# Mutating an antibody against Dictyostelium gacY

The surface this antibody covers is a loop and its neighbouring helices on gacY, a Rho GTPase-activating protein from Dictyostelium discoideum. It mixes charged, polar and hydrophobic side chains.

Target sequence: APLEDVINRPDNPGEIPVLFEKGIAYLSRRGLQVEGLFRLSGANSQIKSLRQGFDQGEDVDLEDVEDVHTVAGLLKLYLRELPSPLFPFDLYSSFIEISKGEQTKPQKVESLKLLLSLLPPANKALSKHLFKFLGKVIENSSVNKMNSVNLSIVFAPNLLKDKEGNVMDAVADAQFVNQVVQLILDNINILF

Starting antibody Fv: VH: QVQLVQSGAEVKKPGSSVKVSCKASGGTFSYYAMNWVRQAPGQGLEWIGQIIPIFGTANYNAKFQGRVTITVDKSTTTAYMELSSLRSEDTAVYFCARGPYYDWESGYFDYWGQGTTVTVSS VL: DIQMTQSPSSLSASVGDRVTITCKASQDISSYVAWYQQKPGKAPKFLIYAASSLQSGVPDRFSGSGSGTDFTLTISSLQPEDFATYFCQQYDSYPYTFGQGTKLEIK

Computed backbone of the complex, before any changes:
């Protein structure tokens, strides 16, 4: 379902999907010190089952989930399956041009500030919650081994994609997609 | 075309180490997981661990934790598996095997190396 | 760890026969099963992923089915090149584990 539709459901009282609210809360308590968070795989069958529960409006209790990587996988799956990416198709080329450009990093950060301000309200709210949490993951990278480079590789393909791109174009653009997400991760306090 | 070519057979004494190489060609090395799987004579297959080259970090089957190190050299598109403190029961054919990384569709092995026979005898 | 148990451990069949090999997981793994063919002295060859999805280039006489704990590989009409050992593998969660194999021999 589109992000706007999810946040407007009666069973979703907050400004972000309840799946994300509960997932971030779980991972804030249990995941920040776990090696390979978001990189390592949880149980695929459990991730699908949890996703189905949230999709059906069930009151899913993540506290019963013992494997941290399953909850991390749930968040990645949600982002990947959005009909329109968190960073919408219409903005894909704008994000990539920041990465490809010859500007200085401070100038690129100012361009990102403007570009992020153009996100729809639901996308902006989810982005803020997600990236503030990822900032905490980065703060613990000496233990969890997930720095901004590693997180960008994991999250970039789940956050933005070219609507009309083929496999070969996606491979060619991968470094630029990763780089722009890394730049956001390196500047969370400024951008959110 | 994707090809995985492994180093040659090894004969080792108990207590020593072996390092097997796996050179990949014909694909996008950085974006696939490289796995190591072994097969003892007349036995089934046993997953040892994997490395995802773009991260450069490995994860291991707990059975081998502490004895195995999996590494990658991205410039030569080569993965390595080093197994230490060898015992006779480590005698096996060691395969490298590639699979997709992204966790939605990941975990199966679509291309395999030819295998490297490691014999551990006293 | 998820145990994968194959049956039978061996079977004899003739060219043209329909053959069924089963694989049972120790817990629900949805459809996260792959199947491989291995001939003596060779590496395994990838056949099927997601329990039933046939890899490109694999003959359509091979099919897979199942979900949950019970999975089946079927060869609808055996050919001479199909005599081999077959392995199932779960990829629901780490560590990835394989069935012990089913050896398919010529009668």
């Amino acid at each position: 379902a589109p992000l706007e539709d999810v946040i407007n459901r009666p069973d979703n009282p907050g400004e972000i999907p309840v799946l994300f609210e509960k997932g971030i809360a779980y991972l804030s308590r249990r995941g920040l010190q776990v090696e390979g968070l978001f990189r390592l795989s949880g149980a695929n069958s459990q991730i699908k089952s949890l996703r189905q529960g949230f999709d059906q409006g069930e009151d899913v209790d993540l506290e019963d989930v013992e494997d941290v990587h399953t909850v991390a996988g749930l968040l990645k799956l949600y982002l990947r399956e959005l009909p329109s990416p968190l960073f919408p198709f219409d903005l894909y080329s704008s994000f990539i041009e920041i990465s490809k450009g010859e500007q200085t990093k401070p100038q690129k950060v100012e361009s990102l500030k403007l570009l992020l301000s153009l996100l729809p309200p639901a996308n902006k709210a989810l982005s803020k919650h997600l990236f503030k949490f990822l900032g905490k993951v980065i703060e613990n990278s000496s233990v969890n081994k997930m720095n901004s480079v590693n997180l960008s590789i994991v999250f970039a393909p789940n956050l933005l994609k070219d609507k009309e791109g083929n496999v070969m174009d996606a491979v060619a653009d991968a470094q630029f997609v990763n780089q722009v997400v890394q730049l956001i991760l390196d500047n969370i306090n400024i951008l959110f | 075309q994707v090809q995985l070519v492994q180093s040659g057979a090894e004969v080792k004494k108990p207590g020593s180490s072996v390092k097997v190489s796996c050179k990949a060609s014909g694909g996008t090395f950085s974006y696939y997981a490289m796995n190591w799987v072994r097969q003892a004579p007349g036995q089934g297959l046993e997953w040892i661990g994997q490395i995802i080259p773009i991260f450069g970090t490995a994860n291991y089957n707990a059975k081998f934790q502490g004895r195995v190190t999996i590494t990658v050299d991205k410039s030569t598109t080569t993965a390595y598996m080093e197994l230490s403190s060898l015992r006779s029961e480590d005698t096996a054919v060691y395969f490298c095997a590639r699979g997709p990384y992204y966790d939605w569709e990941s975990g199966y092995f679509d291309y395999w190396g030819q295998g490297t026979t490691v014999t551990v005898s006293s | 760890d998820i145990q994968m148990t194959q049956s039978p451990s061996s079977l004899s069949a003739s060219v043209g026969d329909r053959v069924t090999i089963t694989c049972k997981a120790s817990q629900d793994i949805s459809s996260y099963v792959a199947w491989y063919q291995q001939k003596p002295g060779k590496a395994p060859k990838f056949l099927i992923y997601a329990a039933s999805s046939l890899q490109s280039g694999v003959p359509d006489r091979f099919s897979g089915s199942g979900s949950g704990t019970d999975f089946t590989l079927t060869i609808s009409s055996l050919q001479p090149e199909d005599f081999a050992t077959y392995f199932c593998q779960q990829y629901d969660s780490y560590p990835y584990t394989f069935g012990q194999g089913t050896k398919l021999e010529i009668k």

Every structure and outcome here is a prediction, and none rests on a binding measurement. Antibody residues are marked heavy or light and numbered sequentially along each chain; unmarked residues belong to the target. Each step mutates the template, the best design so far.

## Heavy T57E

Q: Heavy T57, in CDR-H2, hydrogen-bonds to R39. What does glutamate do here?

A: It is predicted to bind better and joins the template. Heavy E57 rests against R39 without the hydrogen bond. Attraction to that arginine may outweigh repulsion from nearby E35.

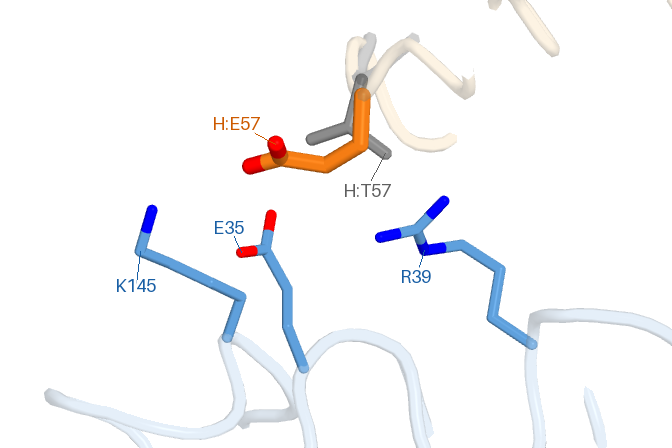
Heavy T57E, with the old side chain gray, the new one orange, and target E35, R39 and K145 blue. These views use one predicted model apiece and draw its polar contacts as dashes; only those that persist from model to model count as bonds in the text.

## Heavy E105W / light S93R

Q: Heavy E105 in CDR-H3 has no stable partner, while light S93 in CDR-L3 touches A43. What if both grow?

A: The pair ranks about the same, so the template stays. The tryptophan meets N44, L77 and R80, and the arginine keeps A43 while hydrogen-bonding to S45. A paired change cannot separate their effects.

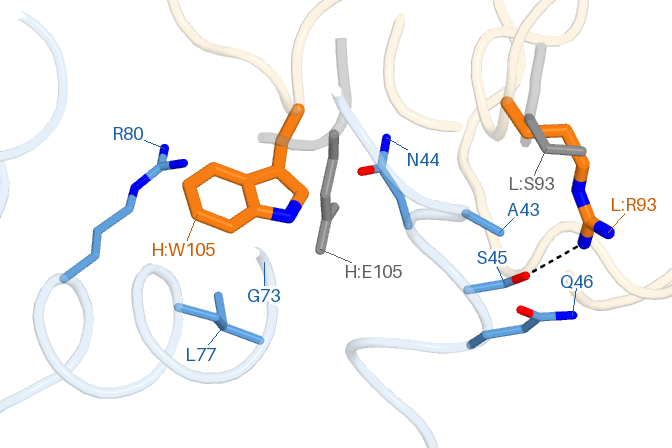
Heavy E105W / light S93R near A43, N44, S45, L77 and R80.

## Heavy Y108P

Q: Heavy Y108 in CDR-H3 makes no lasting target contact. Does proline matter?

A: Predicted binding is essentially unchanged, and the mutation is dropped. Proline also stays off the target, and contacts gained and lost elsewhere in the loop may balance.

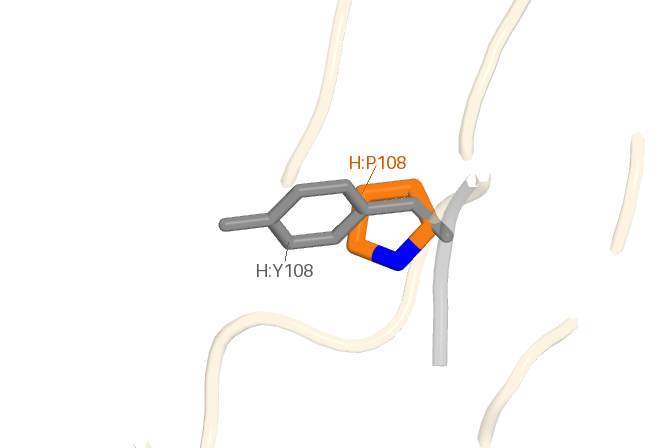
Heavy Y108P, with no target residue close enough to draw.

## Heavy N59W

Q: Heavy N59 in CDR-H2 lies against L40. How does tryptophan fare?

A: It ranks far worse and is discarded. It still touches L40, but light Y94 loses S41. The bulky ring may disturb its neighbours along the target loop.

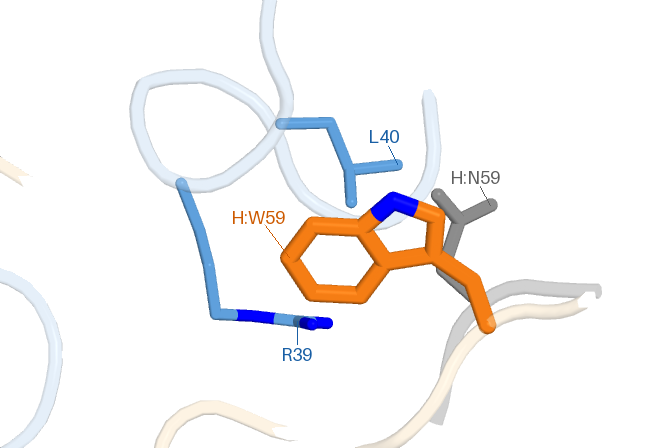
Heavy N59W beside R39 and L40.

## Heavy E105W

Q: Heavy E105 lacks a consistent contact in this template. What does tryptophan do alone?

A: It is predicted to diminish binding sharply and is not kept. The ring reaches N44, L77 and R80, but heavy N59 leaves L40, and hydrogen bonds from heavy Y31 to N178 and heavy Y101 to the R39 backbone disappear. In this background, fitting the ring seems to cost more than it gains.

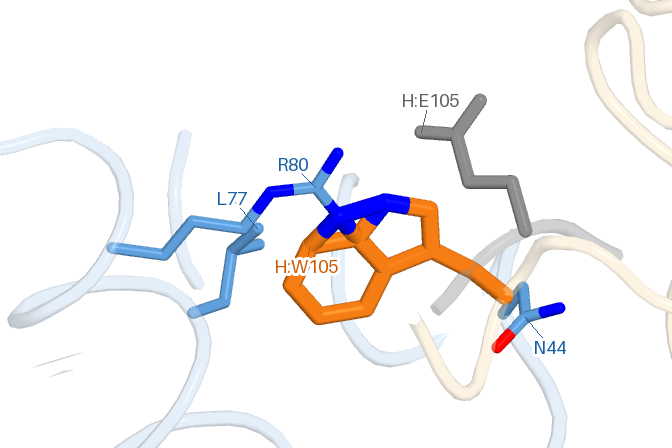
Heavy E105W with N44, L77 and R80.

## Light S93R

Q: Light S93 touches A43. What does arginine do alone?

A: It ranks better and enters the template. It retains A43 and adds a hydrogen bond to S45, probably thanks to its longer reach. This gain may have offset the tryptophan's cost in the earlier pair.

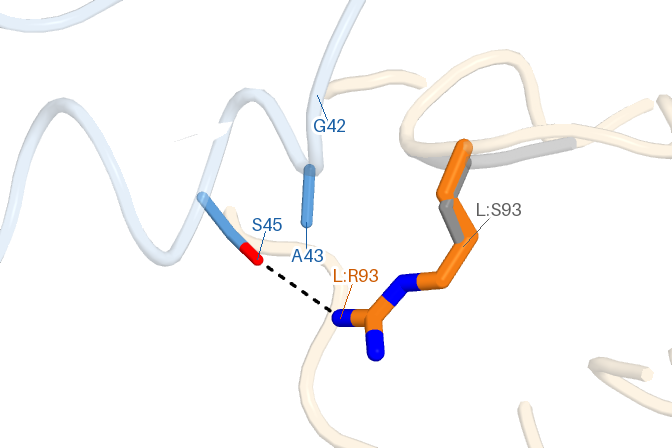
Light S93R beside G42, A43 and S45.

## Heavy E105W / light S31D/L54R

Q: Heavy E105 now forms a salt bridge with K48. Light S31 in CDR-L1 and light L54 in CDR-L2 have no regular partners. What if all three change?

A: The ranking hardly moves, and the template stands. In a shifted pose, the tryptophan contacts I47, G73, K76, L77 and R80. Light D31 takes over the K48 salt bridge, possibly compensating for the lost glutamate, while light R54 finds no partner.

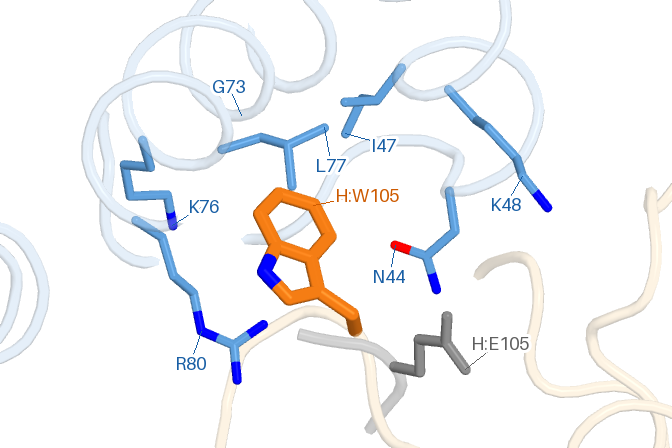
Heavy E105W among I47, K48, G73, K76, L77 and R80.

## Heavy W104F / light R93S

Q: Heavy W104 in CDR-H3 leans on R80, and light R93 engages A43 and S45. What follows from shrinking both?

A: The design is predicted to bind slightly worse and is set aside. Phenylalanine touches K76, L77 and R80, while serine gives up the S45 hydrogen bond. That loss is a plausible cause, though this step does not isolate it.

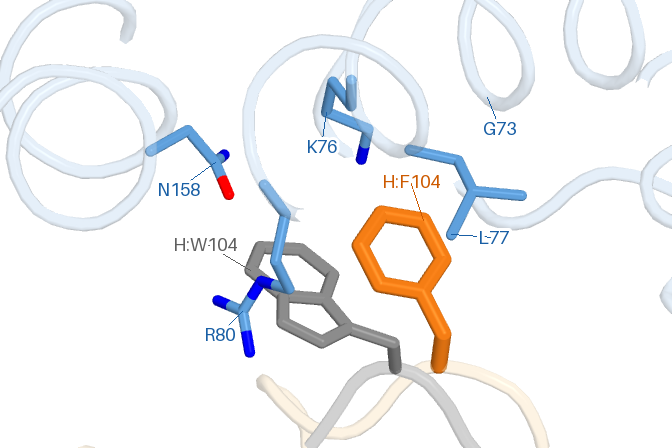
Heavy W104F near K76, L77 and R80.

## Light Y32W/D92T

Q: Light Y32 in CDR-L1 sits against N44 and S45 and hydrogen-bonds to K48. Light D92 in CDR-L3 hydrogen-bonds to N44 and S45. What happens on replacing both?

A: The result ranks far worse and is dropped. Its pose is too uncertain to assign contacts. Disruption of the polar network is a reasonable guess, with neither mutation singled out.

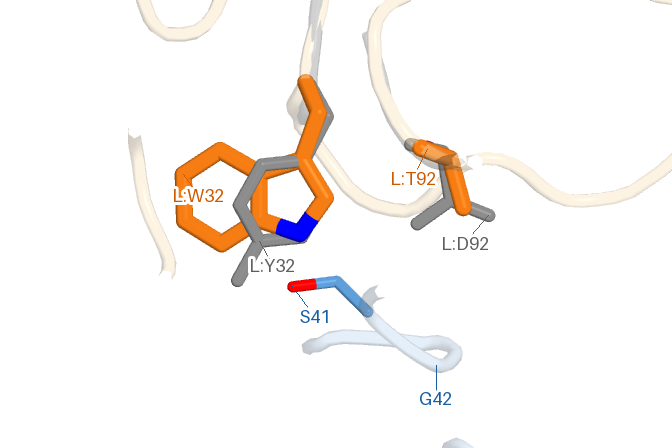
Light Y32W/D92T near S41 and G42, with the old binder overlaid on the new pose.

## Heavy W104Y

Q: Heavy W104 contacts R80. How does tyrosine compare?

A: It ranks about level, leaving the template unchanged. It touches K76, L77 and R80 and makes backbone-mediated hydrogen bonds with N44 and K76. The contacts do not explain why no gain follows.

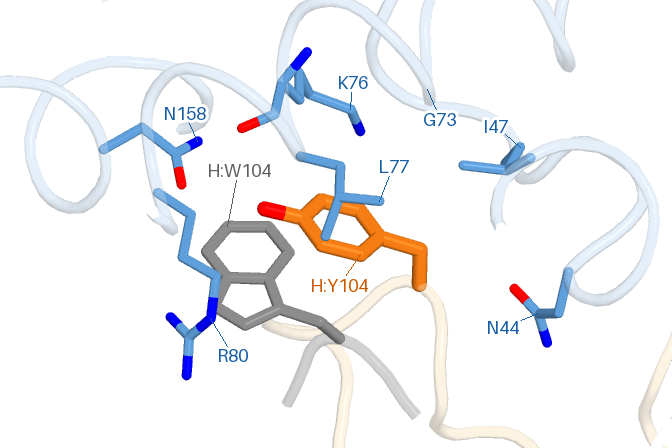
Heavy W104Y with N44, K76, L77 and R80.

## Heavy Y111S / light S31D

Q: Neither heavy Y111 in CDR-H3 nor light S31 reliably touches the target. What do serine and aspartate change?

A: Predicted binding stays much the same, and neither is adopted. The serine remains unengaged, while the aspartate pairs with K48. Lost heavy-chain hydrogen bonds to N178 and R39 may offset that salt bridge.

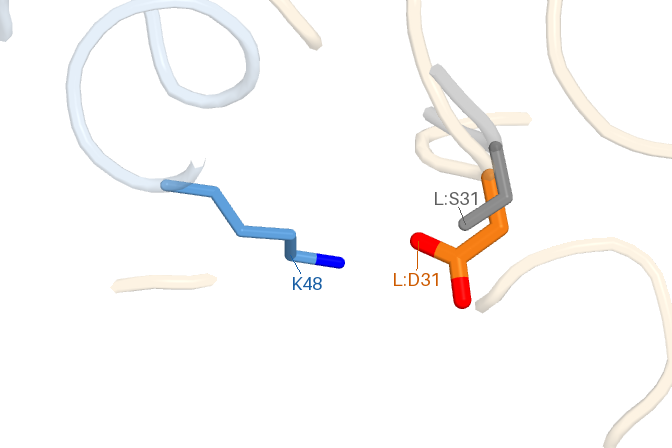
Light S31D beside K48.

## Heavy W104T/E105W / light S31D/L54R

Q: Heavy W104 touches R80 and heavy E105 pairs with K48, while light S31 and light L54 lack stable contacts. What does changing all four do?

A: It is predicted to boost binding slightly, and all four enter the template. The pose shifts, with heavy T104 hydrogen-bonding to S41 and K76. Heavy W105 lies against N44, K76, L77 and R80, its backbone bonding to N44. Light D31 pairs with K48, and light R54 stays unengaged.

Only heavy W104T separates this design from the earlier triple mutant, so a smaller neighbour may help the tryptophan settle.

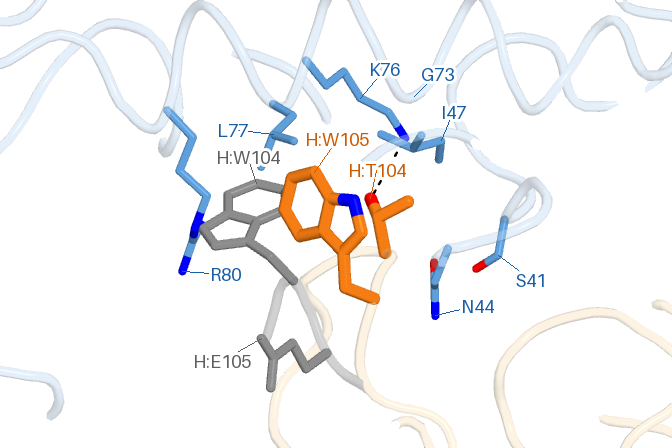
Heavy W104T/E105W near S41, N44, K76, L77 and R80, with the old binder overlaid on the new pose.

## Heavy T28I/Q50Y

Q: Heavy T28 in CDR-H1 and heavy Q50 in CDR-H2 have no persistent contacts. What do more hydrophobic side chains bring?

A: The pair is predicted to bind worse and is left behind. Isoleucine reaches V171 and tyrosine only grazes R39 and L40. Heavy Y31 loses I153 and its hydrogen bond to N178, which may outweigh the additions.

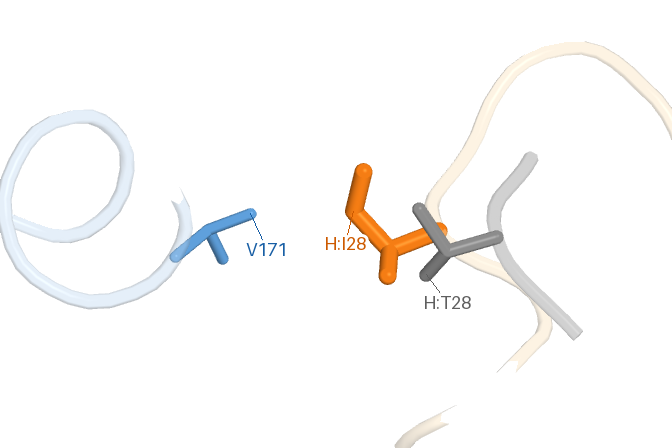
Heavy T28I beside V171.

## Heavy G27Y/W105F

Q: Heavy G27 in CDR-H1 has no settled partner, while heavy W105 covers N44, K76, L77 and R80. How do tyrosine and phenylalanine fare?

A: They rank about the same, so the template holds. The tyrosine makes no lasting contact. Phenylalanine keeps the backbone bond to N44 and covers a similar patch, suggesting that either ring can serve.

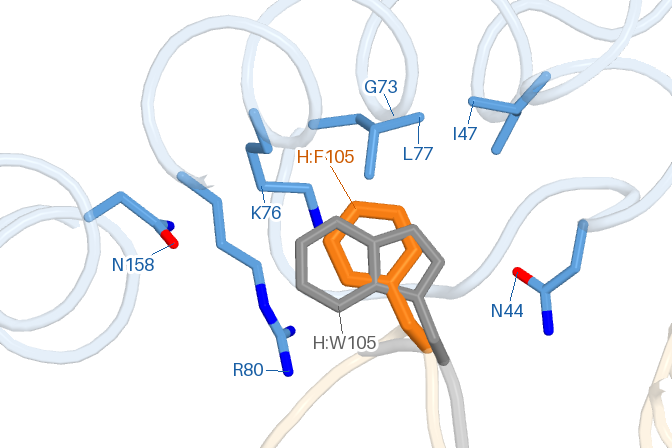
Heavy W105F among N44, I47, G73, K76, L77 and R80.

## The resulting design

The best design carries heavy T57E/W104T/E105W and light S31D/L54R/S93R. It ranks far better than the start, and its interface is predicted with confidence.

Final sequence: VH: QVQLVQSGAEVKKPGSSVKVSCKASGGTFSYYAMNWVRQAPGQGLEWIGQIIPIFGEANYNAKFQGRVTITVDKSTTTAYMELSSLRSEDTAVYFCARGPYYDTWSGYFDYWGQGTTVTVSS VL: DIQMTQSPSSLSASVGDRVTITCKASQDISDYVAWYQQKPGKAPKFLIYAASSRQSGVPDRFSGSGSGTDFTLTISSLQPEDFATYFCQQYDRYPYTFGQGTKLEIK

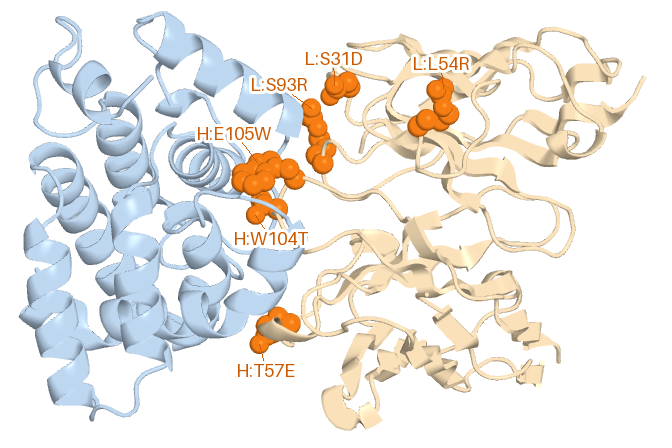
The final complex, with the target pale blue, the binder pale orange and mutated side chains as orange spheres.

## What gacY wants from a binder

The predictions favor glutamate at heavy 57 beside R39 and arginine at light 93 reaching S45, each of which helps on its own. Around N44 and S45, they favor keeping light Y32 and light D92. An acid at light 31 can pair with K48, though its separate benefit is unproven, as is that of light R54.

Heavy Y31, I54, F55, Y101 and Y102 provide aromatic and hydrophobic cover across the target's I153, V154, V171 and A174. The patch around K76, L77 and R80 accepts an aromatic ring from heavy 104 or 105. The models slightly prefer a ring at heavy 105 beside a small polar threonine, together with the light-chain changes.

The predictions argue against tryptophan at heavy 59, heavy E105W alone, and the pairs light Y32W/D92T and heavy T28I/Q50Y. Added bulk often brings new contacts here without improving predicted binding, so weigh each against what the rest of the interface loses.